# Nineteen ways to mutate a minibinder

A methionine sits in a loop of a histidine triad nucleotide-binding protein from a Clostridiaceae bacterium, sharing a patch of surface with several isoleucines and a proline. That patch was the target site for a 68-residue minibinder. Every structure and outcome here reflects how a structure prediction model saw the interface, and none was measured in a lab.

Target sequence: MKTKEDCIFCKISSGDIPSKFVWSNEDVIAFHDMNPQAPVHVLLVPRHHSDNILDLAAEEEGRQVFSQLLAAVPRVADALGVSESGFRLIINTGKGGGQSVMHLHIHLVAGEGLSESIV

Starting binder: DEGIDFDDEEVDRLIDFLKGMSEDFRDLIVKHFWNQMSESSKEKYYKRFKKYFKDQFEKYYEEFKKNQ

This is the structural model for those sequences.
Amino acid sequence: MKTKEDCIFCKISSGDIPSKFVWSNEDVIAFHDMNPQAPVHVLLVPRHHSDNILDLAAEEEGRQVFSQLLAAVPRVADALGVSESGFRLIINTGKGGGQSVMHLHIHLVAGEGLSESIV
Amino acid sequence: DEGIDFDDEEVDRLIDFLKGMSEDFRDLIVKHFWNQMSESSKEKYYKRFKKYFKDQFEKYYEEFKKNQ
């Protein structure tokens, strides 16, 4: 498993900085966003470090890691009680895409007041 | 109390990580972990975190003490 010492999400994943998880397994952690933008705002984060989706896609292990994220989605949605009501998944890439932590993560946002507009 | 108990090493690691951040991002990180801390950990470590809260430190601490 690839990790990066100067990464807050790697430290949360390893337990070096304690955090509450909505759901977790050996490959993926899910926890509430530090600055929530919706009634439900959770991050799905692979324990494997890559800076973004492009870097992950270039790695030999990239498809396997993304498969682990995909498998986690229904589990996280069930834990949050949003499987039937619905949610939005967002992957921000780079500064121009609004990524502030350089460790690949998927935003899961849900709850009343979500606009039908993408932006 | 449903918060997480932190120990000295865990707090030291969080603080060391915070030193490299912009002031705005630092405040978000501190607030996030402060809200997850147990009451005993908040009492034990609030002085160490005071340095990294912005102008609203007194507000956060007063809210904590009100709920004691």
């Amino acid at each position: 498993m690839k990790t990066k010492e100067d990464c807050i999400f790697c430290k949360i994943s390893s337990g070096d900085i304690p955090s509450k998880f909505v759901w977790s397994n050996e490959d993926v952690i899910a926890f509430h966003d530090m600055n929530p933008q919706a009634p439900v705002h959770v991050l799905l984060v692979p324990r494997h470090h890559s800076d973004n989706i492009l870097d992950l896609a270039a790695e030999e292990e990239g498809r396997q890691v993304f498969s682990q994220l995909l498998a986690a989605v229904p589990r996280v949605a069930d834990a949050l009680g949003v499987s039937e009501s619905g949610f939005r998944l967002i992957i921000n890439t780079g500064k121009g895409g609004g990524q502030s932590v350089m460790h690949l993560h998927i935003h899961l946002v849900a709850g009343e007041g979500l606009s039908e507009s993408i932006v | 109390d449903e918060g997480i108990d932190f120990d000295d090493e865990e707090v030291d690691r969080l603080i060391d990580f915070l030193k490299g951040m912009s002031e705005d991002f630092r405040d978000l990180i501190v607030k996030h972990f402060w809200n997850q801390m147990s009451e005993s950990s908040k009492e034990k470590y609030y002085k160490r975190f005071k340095k990294y809260f912005k102008d609203q430190f007194e507000k956060y601490y007063e809210e904590f003490k009100k709920n004691q």

The binder's opening loop lay along target P18, S19 and K20, its first helix reached target I8, K11 and I17, and its second covered target M34. Each variant was built on the best design so far, the incumbent, and compared with it. Residues belong to the binder unless marked as the target's.

## 1. G3->Q + F6->L + L14->Y + Q36->N

G3 grazed target K20, F6 and L14 rested on target P18 and I17, and Q36 hydrogen-bonded to the backbone of target K20. The modelled interaction got much weaker. No reliable pose emerged, leaving the four effects inseparable.

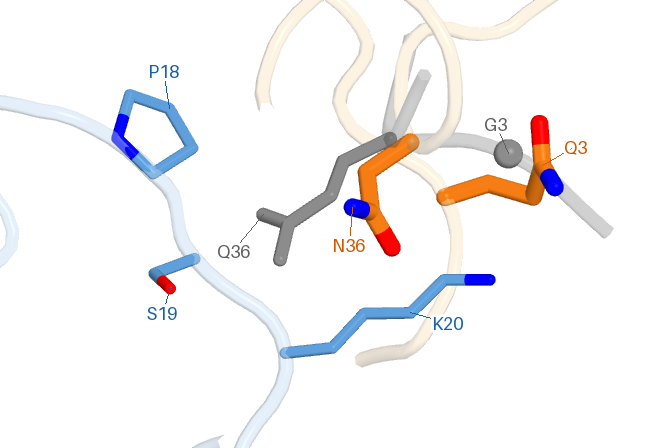
Q36->N and G3->Q overlaid on the earlier pose near target P18, S19 and K20, with old side chains gray, new ones orange and target residues blue. In every panel, a dashed line is a polar contact in that particular model; the discussion ignores those that don't recur across predictions.

## 2. F17->E + H32->I

F17 lay against target C7, I8 and K11, and H32 against target M34. This pair greatly weakened the modelled interaction, and the binder's placement became uncertain. Burying a carboxylate is generally costly, though the change at 32 may also have mattered.

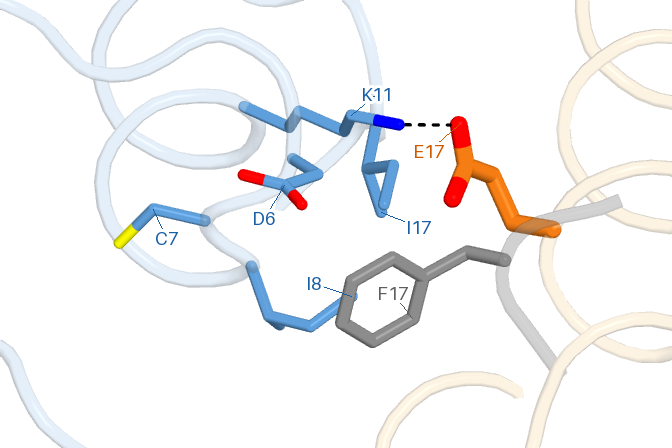
F17->E beside target C7, I8 and K11.

## 3. E2->I + F6->I

E2 made a backbone hydrogen bond to target K20, while F6 touched target P18. The modelled interaction came out far weaker, without a dependable pose. Aromatic rings stack well on proline, something isoleucine may have failed to reproduce.

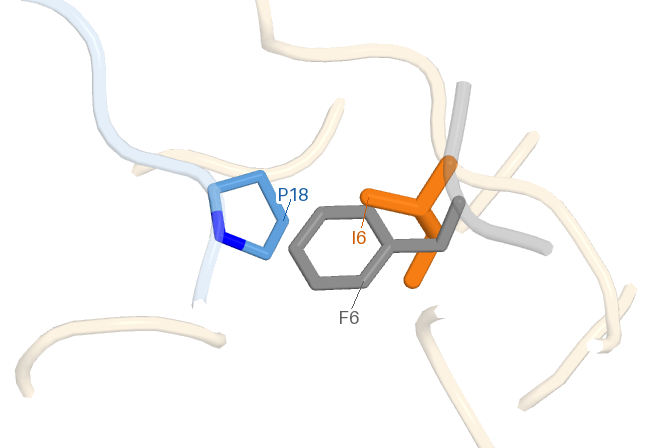
F6->I beside target P18.

## 4. L14->Q + L28->F

L14 contacted target I17, and L28 target N35. Replacing both left the modelled interaction much weaker and the pose unresolved. Glutamine may have been too polar for its neighbour, or phenylalanine too bulky.

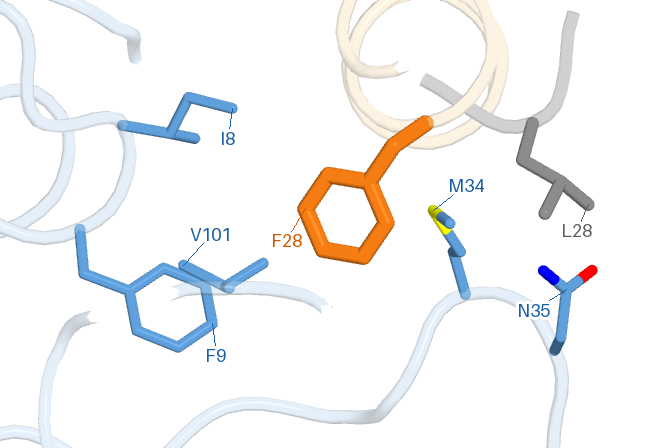
L28->F near target M34, N35 and V101.

## 5. I4->Y + H32->V

I4 spanned target P18, S19 and K20, and H32 met target M34. The modelled interaction weakened sharply, with no convincing placement. Tyrosine might have crowded the loop, while valine offered less reach and generally suits helices poorly.

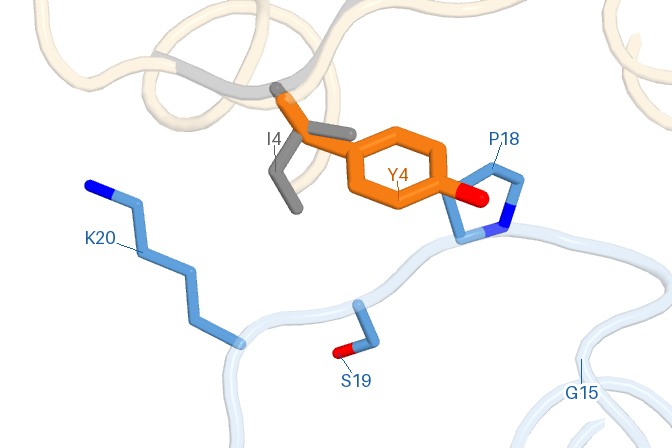
I4->Y overlaid on the earlier pose near target P18, S19 and K20.

## 6. L28->T + H32->D

L28 and H32 leaned on target N35 and M34, respectively. A far weaker modelled interaction followed, and no pose could be trusted. Two short polar side chains probably covered the methionine's loop poorly.

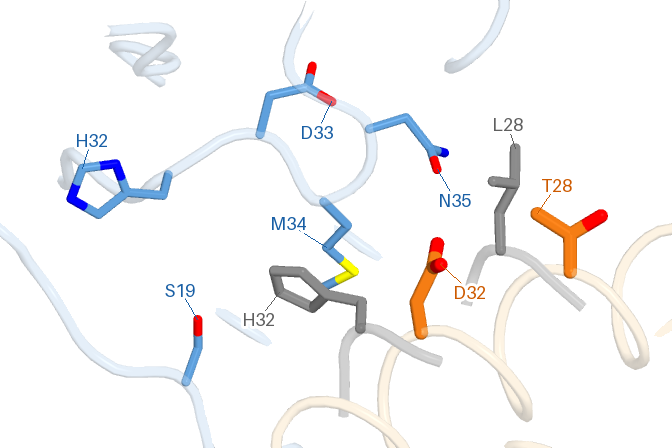
H32->D and L28->T near target S19, M34 and N35.

## 7. F6->Y + E10->R

F6 and E10 both touched target P18. The modelled interaction became much weaker, so the starting design remained the incumbent. Without a settled pose, contacts could not distinguish the added hydroxyl's effect from the charge reversal's.

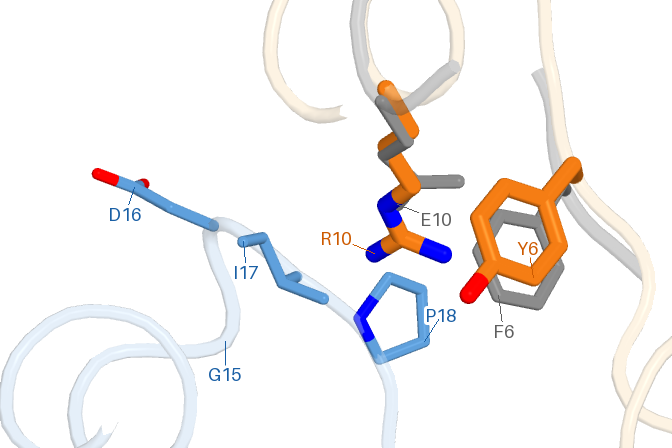
E10->R and F6->Y near target D16, I17 and P18.

## 8. F25->M + H32->Y

F25 sat against target V101, and H32 against target M34. The modelled interaction got stronger, and this variant became the incumbent.

Y32 kept the methionine contact and added a hydrogen bond to target S19. M25 only brushed target S100, while Q36 gained packing against target K20. Tyrosine plausibly suited this mixed surface, offering a ring to methionine and a hydroxyl to serine, although neither mutation was tested alone.

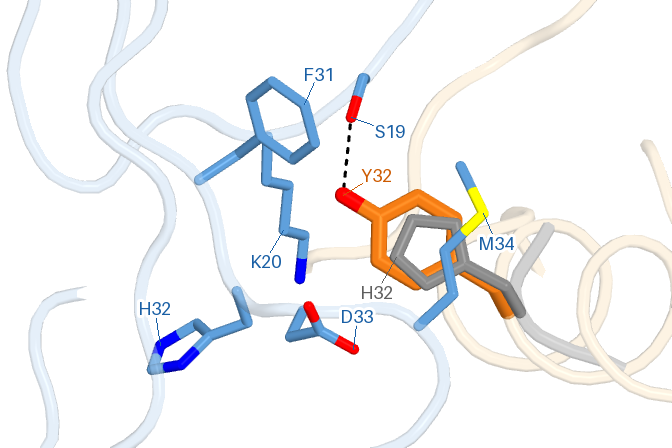
H32->Y near target S19, F31 and M34.

## 9. E10->F + L14->R + M25->I + Y32->N

E10 touched target P18, L14 and M25 skimmed target I17 and S100, and Y32 bridged target S19 and M34. The modelled interaction was far weaker, its geometry uncertain. Asparagine was probably too short to form that bridge, but three other mutations clouded the explanation.

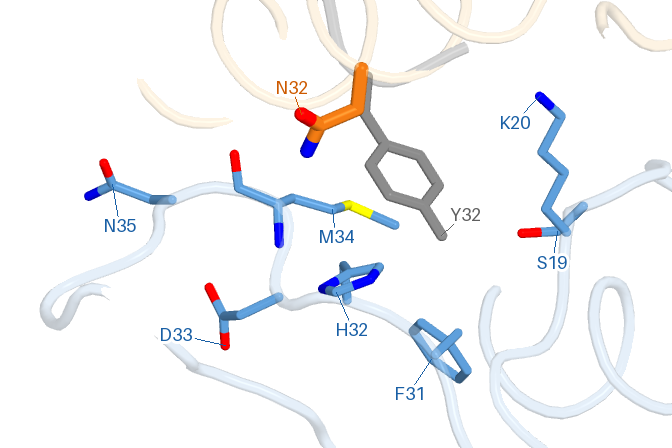
Y32->N overlaid on the earlier pose near target S19 and M34.

## 10. L14->V + Y32->P

L14 made glancing contact with target I17, while Y32 engaged target S19 and M34. These mutations weakened the modelled interaction greatly, leaving no credible pose. Proline lacks both the aromatic ring and a backbone hydrogen-bond donor, so it may also have distorted the second helix.

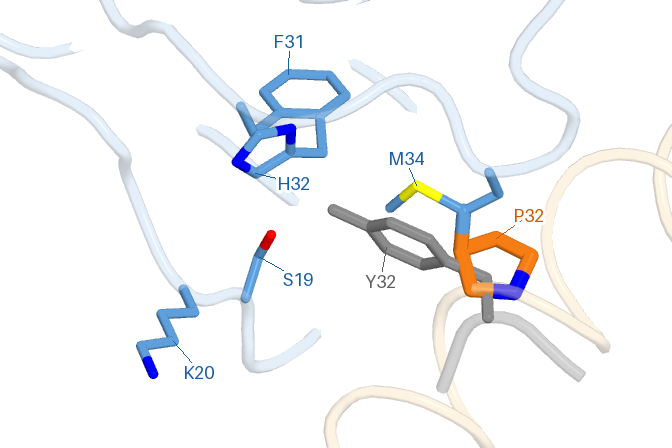
Y32->P near target S19, F31 and M34.

## 11. M21->V + Q36->Y

M21 just reached target I8, and Q36 lay against target K20, hydrogen-bonding to its backbone. The modelled interaction got much weaker. V21 had no lasting target contact, and Y36 kept the packing without the hydrogen bond. Either loss could have contributed.

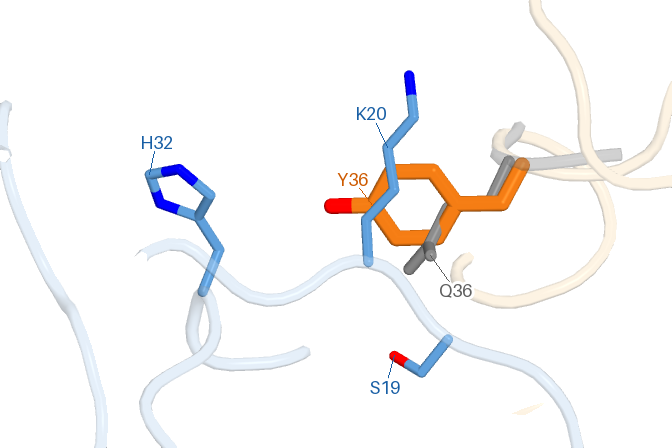
Q36->Y near target S19, K20 and H32.

## 12. F17->I + L28->I

In the incumbent, F17 contacted target D6, C7, I8, K11 and I17, while L28 touched target N35. The modelled interaction strengthened, and both mutations were carried forward.

Binder I17 retained target D6, I8 and K11. I28 reached target M34 as well as N35, and F33 gained target I8. The isoleucines may have let the helices settle more snugly while keeping the interface hydrophobic.

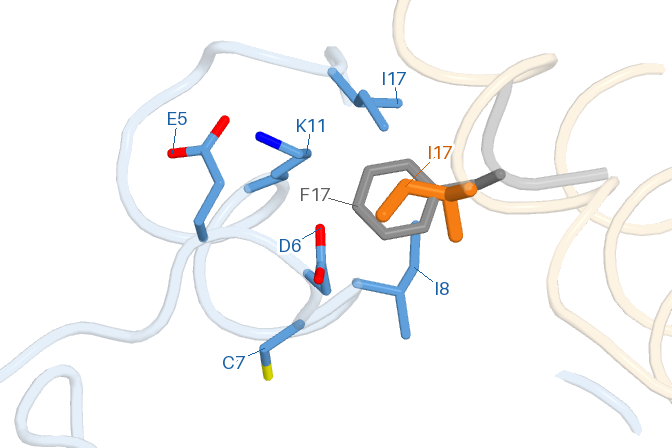
F17->I beside target D6, I8 and K11.

## 13. E2->D + F33->N

E2's backbone bonded to target K20, and F33 covered target I8, I12, I17 and M34. The result was a much weaker modelled interaction with no reliable pose. A small amide was probably poor cover for that greasy cluster, though its effect was not isolated.

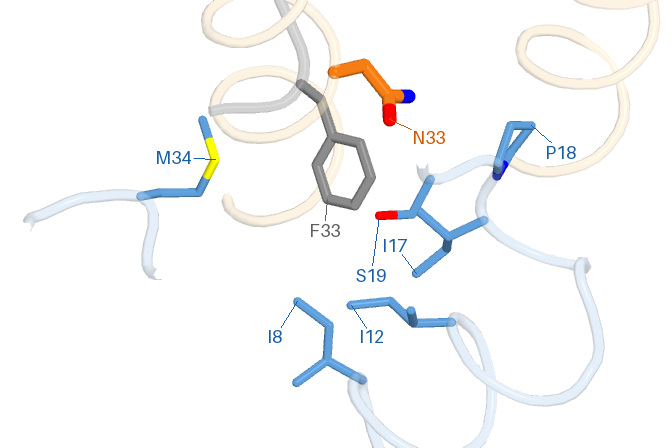
F33->N among target I8, I12, I17 and M34.

## 14. E10->Q + M21->F + I29->A + N35->Q

E10, M21 and I29 touched target P18, I8 and M34, respectively, while binder N35 had no consistent partner. The modelled interaction grew stronger, making this the incumbent.

The pose shifted. Q10 stayed on target P18, F21 lay across target D6, C7 and K11, and A29 met target I8. Q35 packed against target M34 and hydrogen-bonded to its backbone. R13 traded its hydrogen bond to the backbone of target D16 for a salt bridge with that residue, while approaching the like-charged target K11. More bulk at 21 and less at 29 may together have reseated the helices.

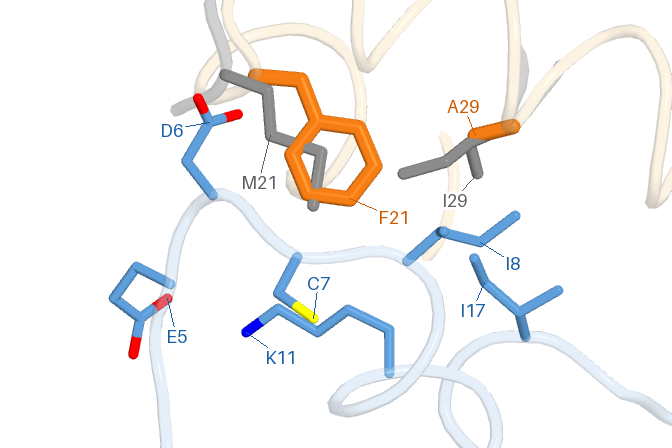
M21->F and I29->A near target D6, C7, I8 and K11, with the old binder overlaid on the new pose.

## 15. F21->M + A29->R

F21 covered target D6, C7 and K11, and A29 sat against target I8. The modelled interaction became far weaker. The pose moved again: M21 only grazed target I8, R29 met target M34, and S22 lost its backbone hydrogen bond to target D6. Removing the ring and restoring bulk at 29 probably undid the close fit.

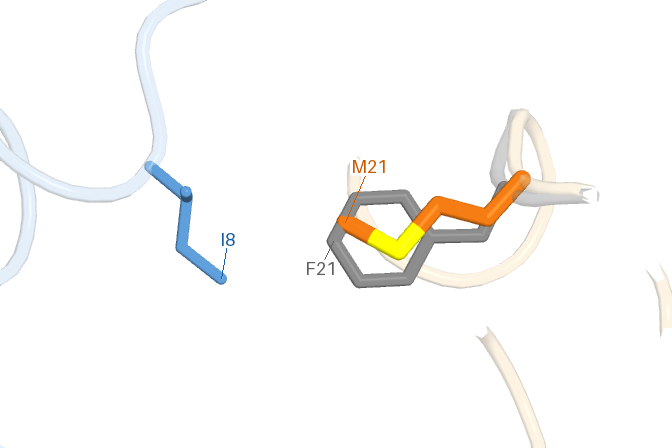
F21->M near target I8, with the old binder overlaid on the new pose.

## 16. D7->S + R26->Q

Neither D7 nor R26 contacted the target consistently. The modelled interaction got weaker. Their replacements also lacked stable partners, and scattered changes elsewhere, including Y32 losing target I17, offered no clear explanation.

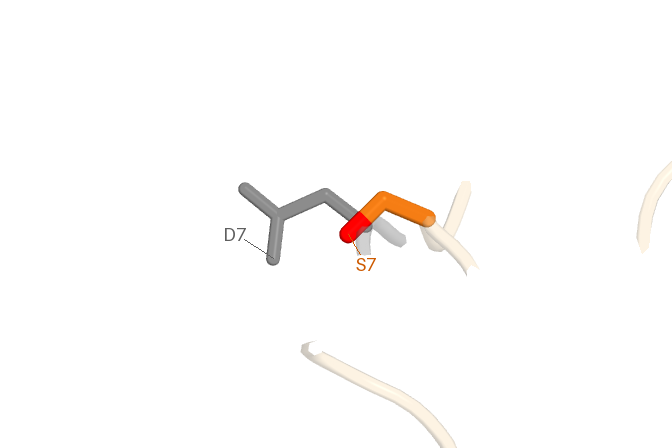
D7->S, with no target residue close enough to draw.

## 17. E2->N + E9->A

E2 bonded through its backbone to target K20, while E9 had no regular target contact. The modelled interaction was essentially unchanged, and the incumbent stayed. N2 preserved the bond, presumably because it needed no particular contribution from glutamate's side chain.

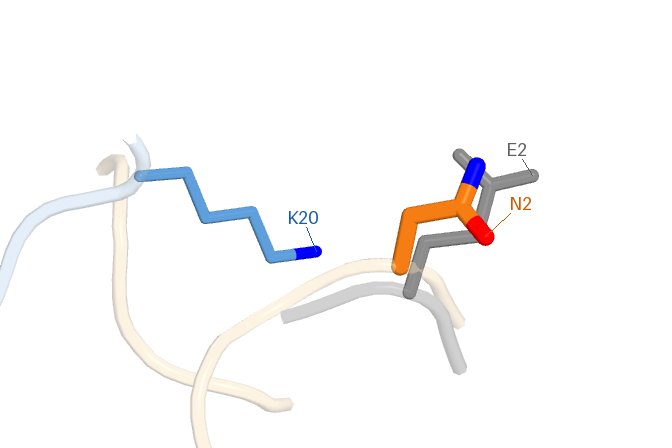
E2->N beside target K20.

## 18. L14->H + F21->H + M25->I + Y32->Q

L14 touched target I17, and F21 and M25 shared target D6 and C7. Y32 nestled among target I8, I12, I17, F31 and M34, hydrogen-bonding to target S19. The modelled interaction weakened drastically, leaving the pose undetermined. Three more polar side chains probably eroded the hydrophobic face.

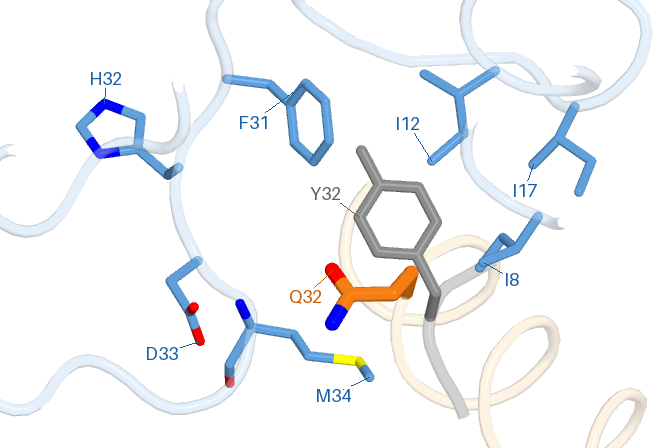
Y32->Q overlaid on the earlier pose near target I8, I12, F31 and M34.

## 19. Q10->E + Y32->V

Q10 rested on target P18, while Y32 filled the hydrophobic cluster and bonded to target S19. The modelled interaction turned much weaker. E10 kept the proline contact, but V32 reached only target I8 and M34, and R13 lost its salt bridge. Valine was probably too small, though the added negative charge may have contributed.

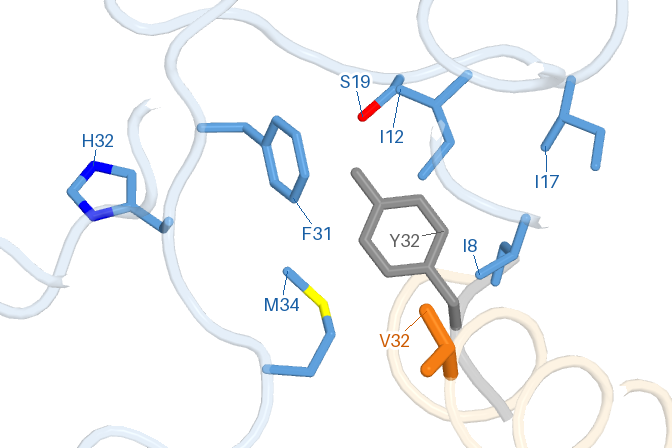
Y32->V among target I8, I12, S19, F31 and M34.

## What this target wants from a binder

The best design was variant 14, which also carried the mutations of variants 8 and 12. Its modelled interaction was far stronger than the starting design's.

Final binder: DEGIDFDDEQVDRLIDILKGFSEDMRDIAVKYFWQQMSESSKEKYYKRFKKYFKDQFEKYYEEFKKNQ

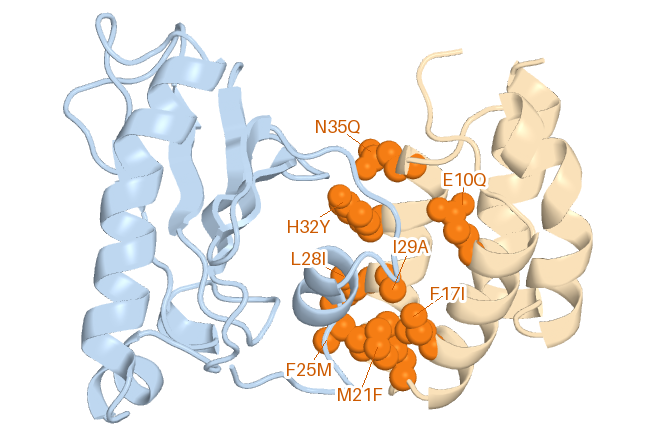
The final complex, with the target pale blue, the binder pale orange and side chains that differ from the start as orange spheres.

The predictions favored tyrosine at binder position 32, reaching target I8, I12, I17, F31 and M34 while hydrogen-bonding to target S19. Around it, they favored an aromatic ring at 21 paired with a small residue at 29, and nonpolar side chains at 14, 17, 25 and 28. I4 and F6 covered target P18. Polar contacts completed the interface: R13 with target D16, S22 with target D6, K31 with target N35, and Q35 with the backbone of target M34.

The predictions disfavored variants that shortened Y32, put polar groups on the hydrophobic face, altered I4 or F6, or combined a lost ring at 21 with bulk at 29. Because mutations always came in groups, these preferences are best read as applying to combinations.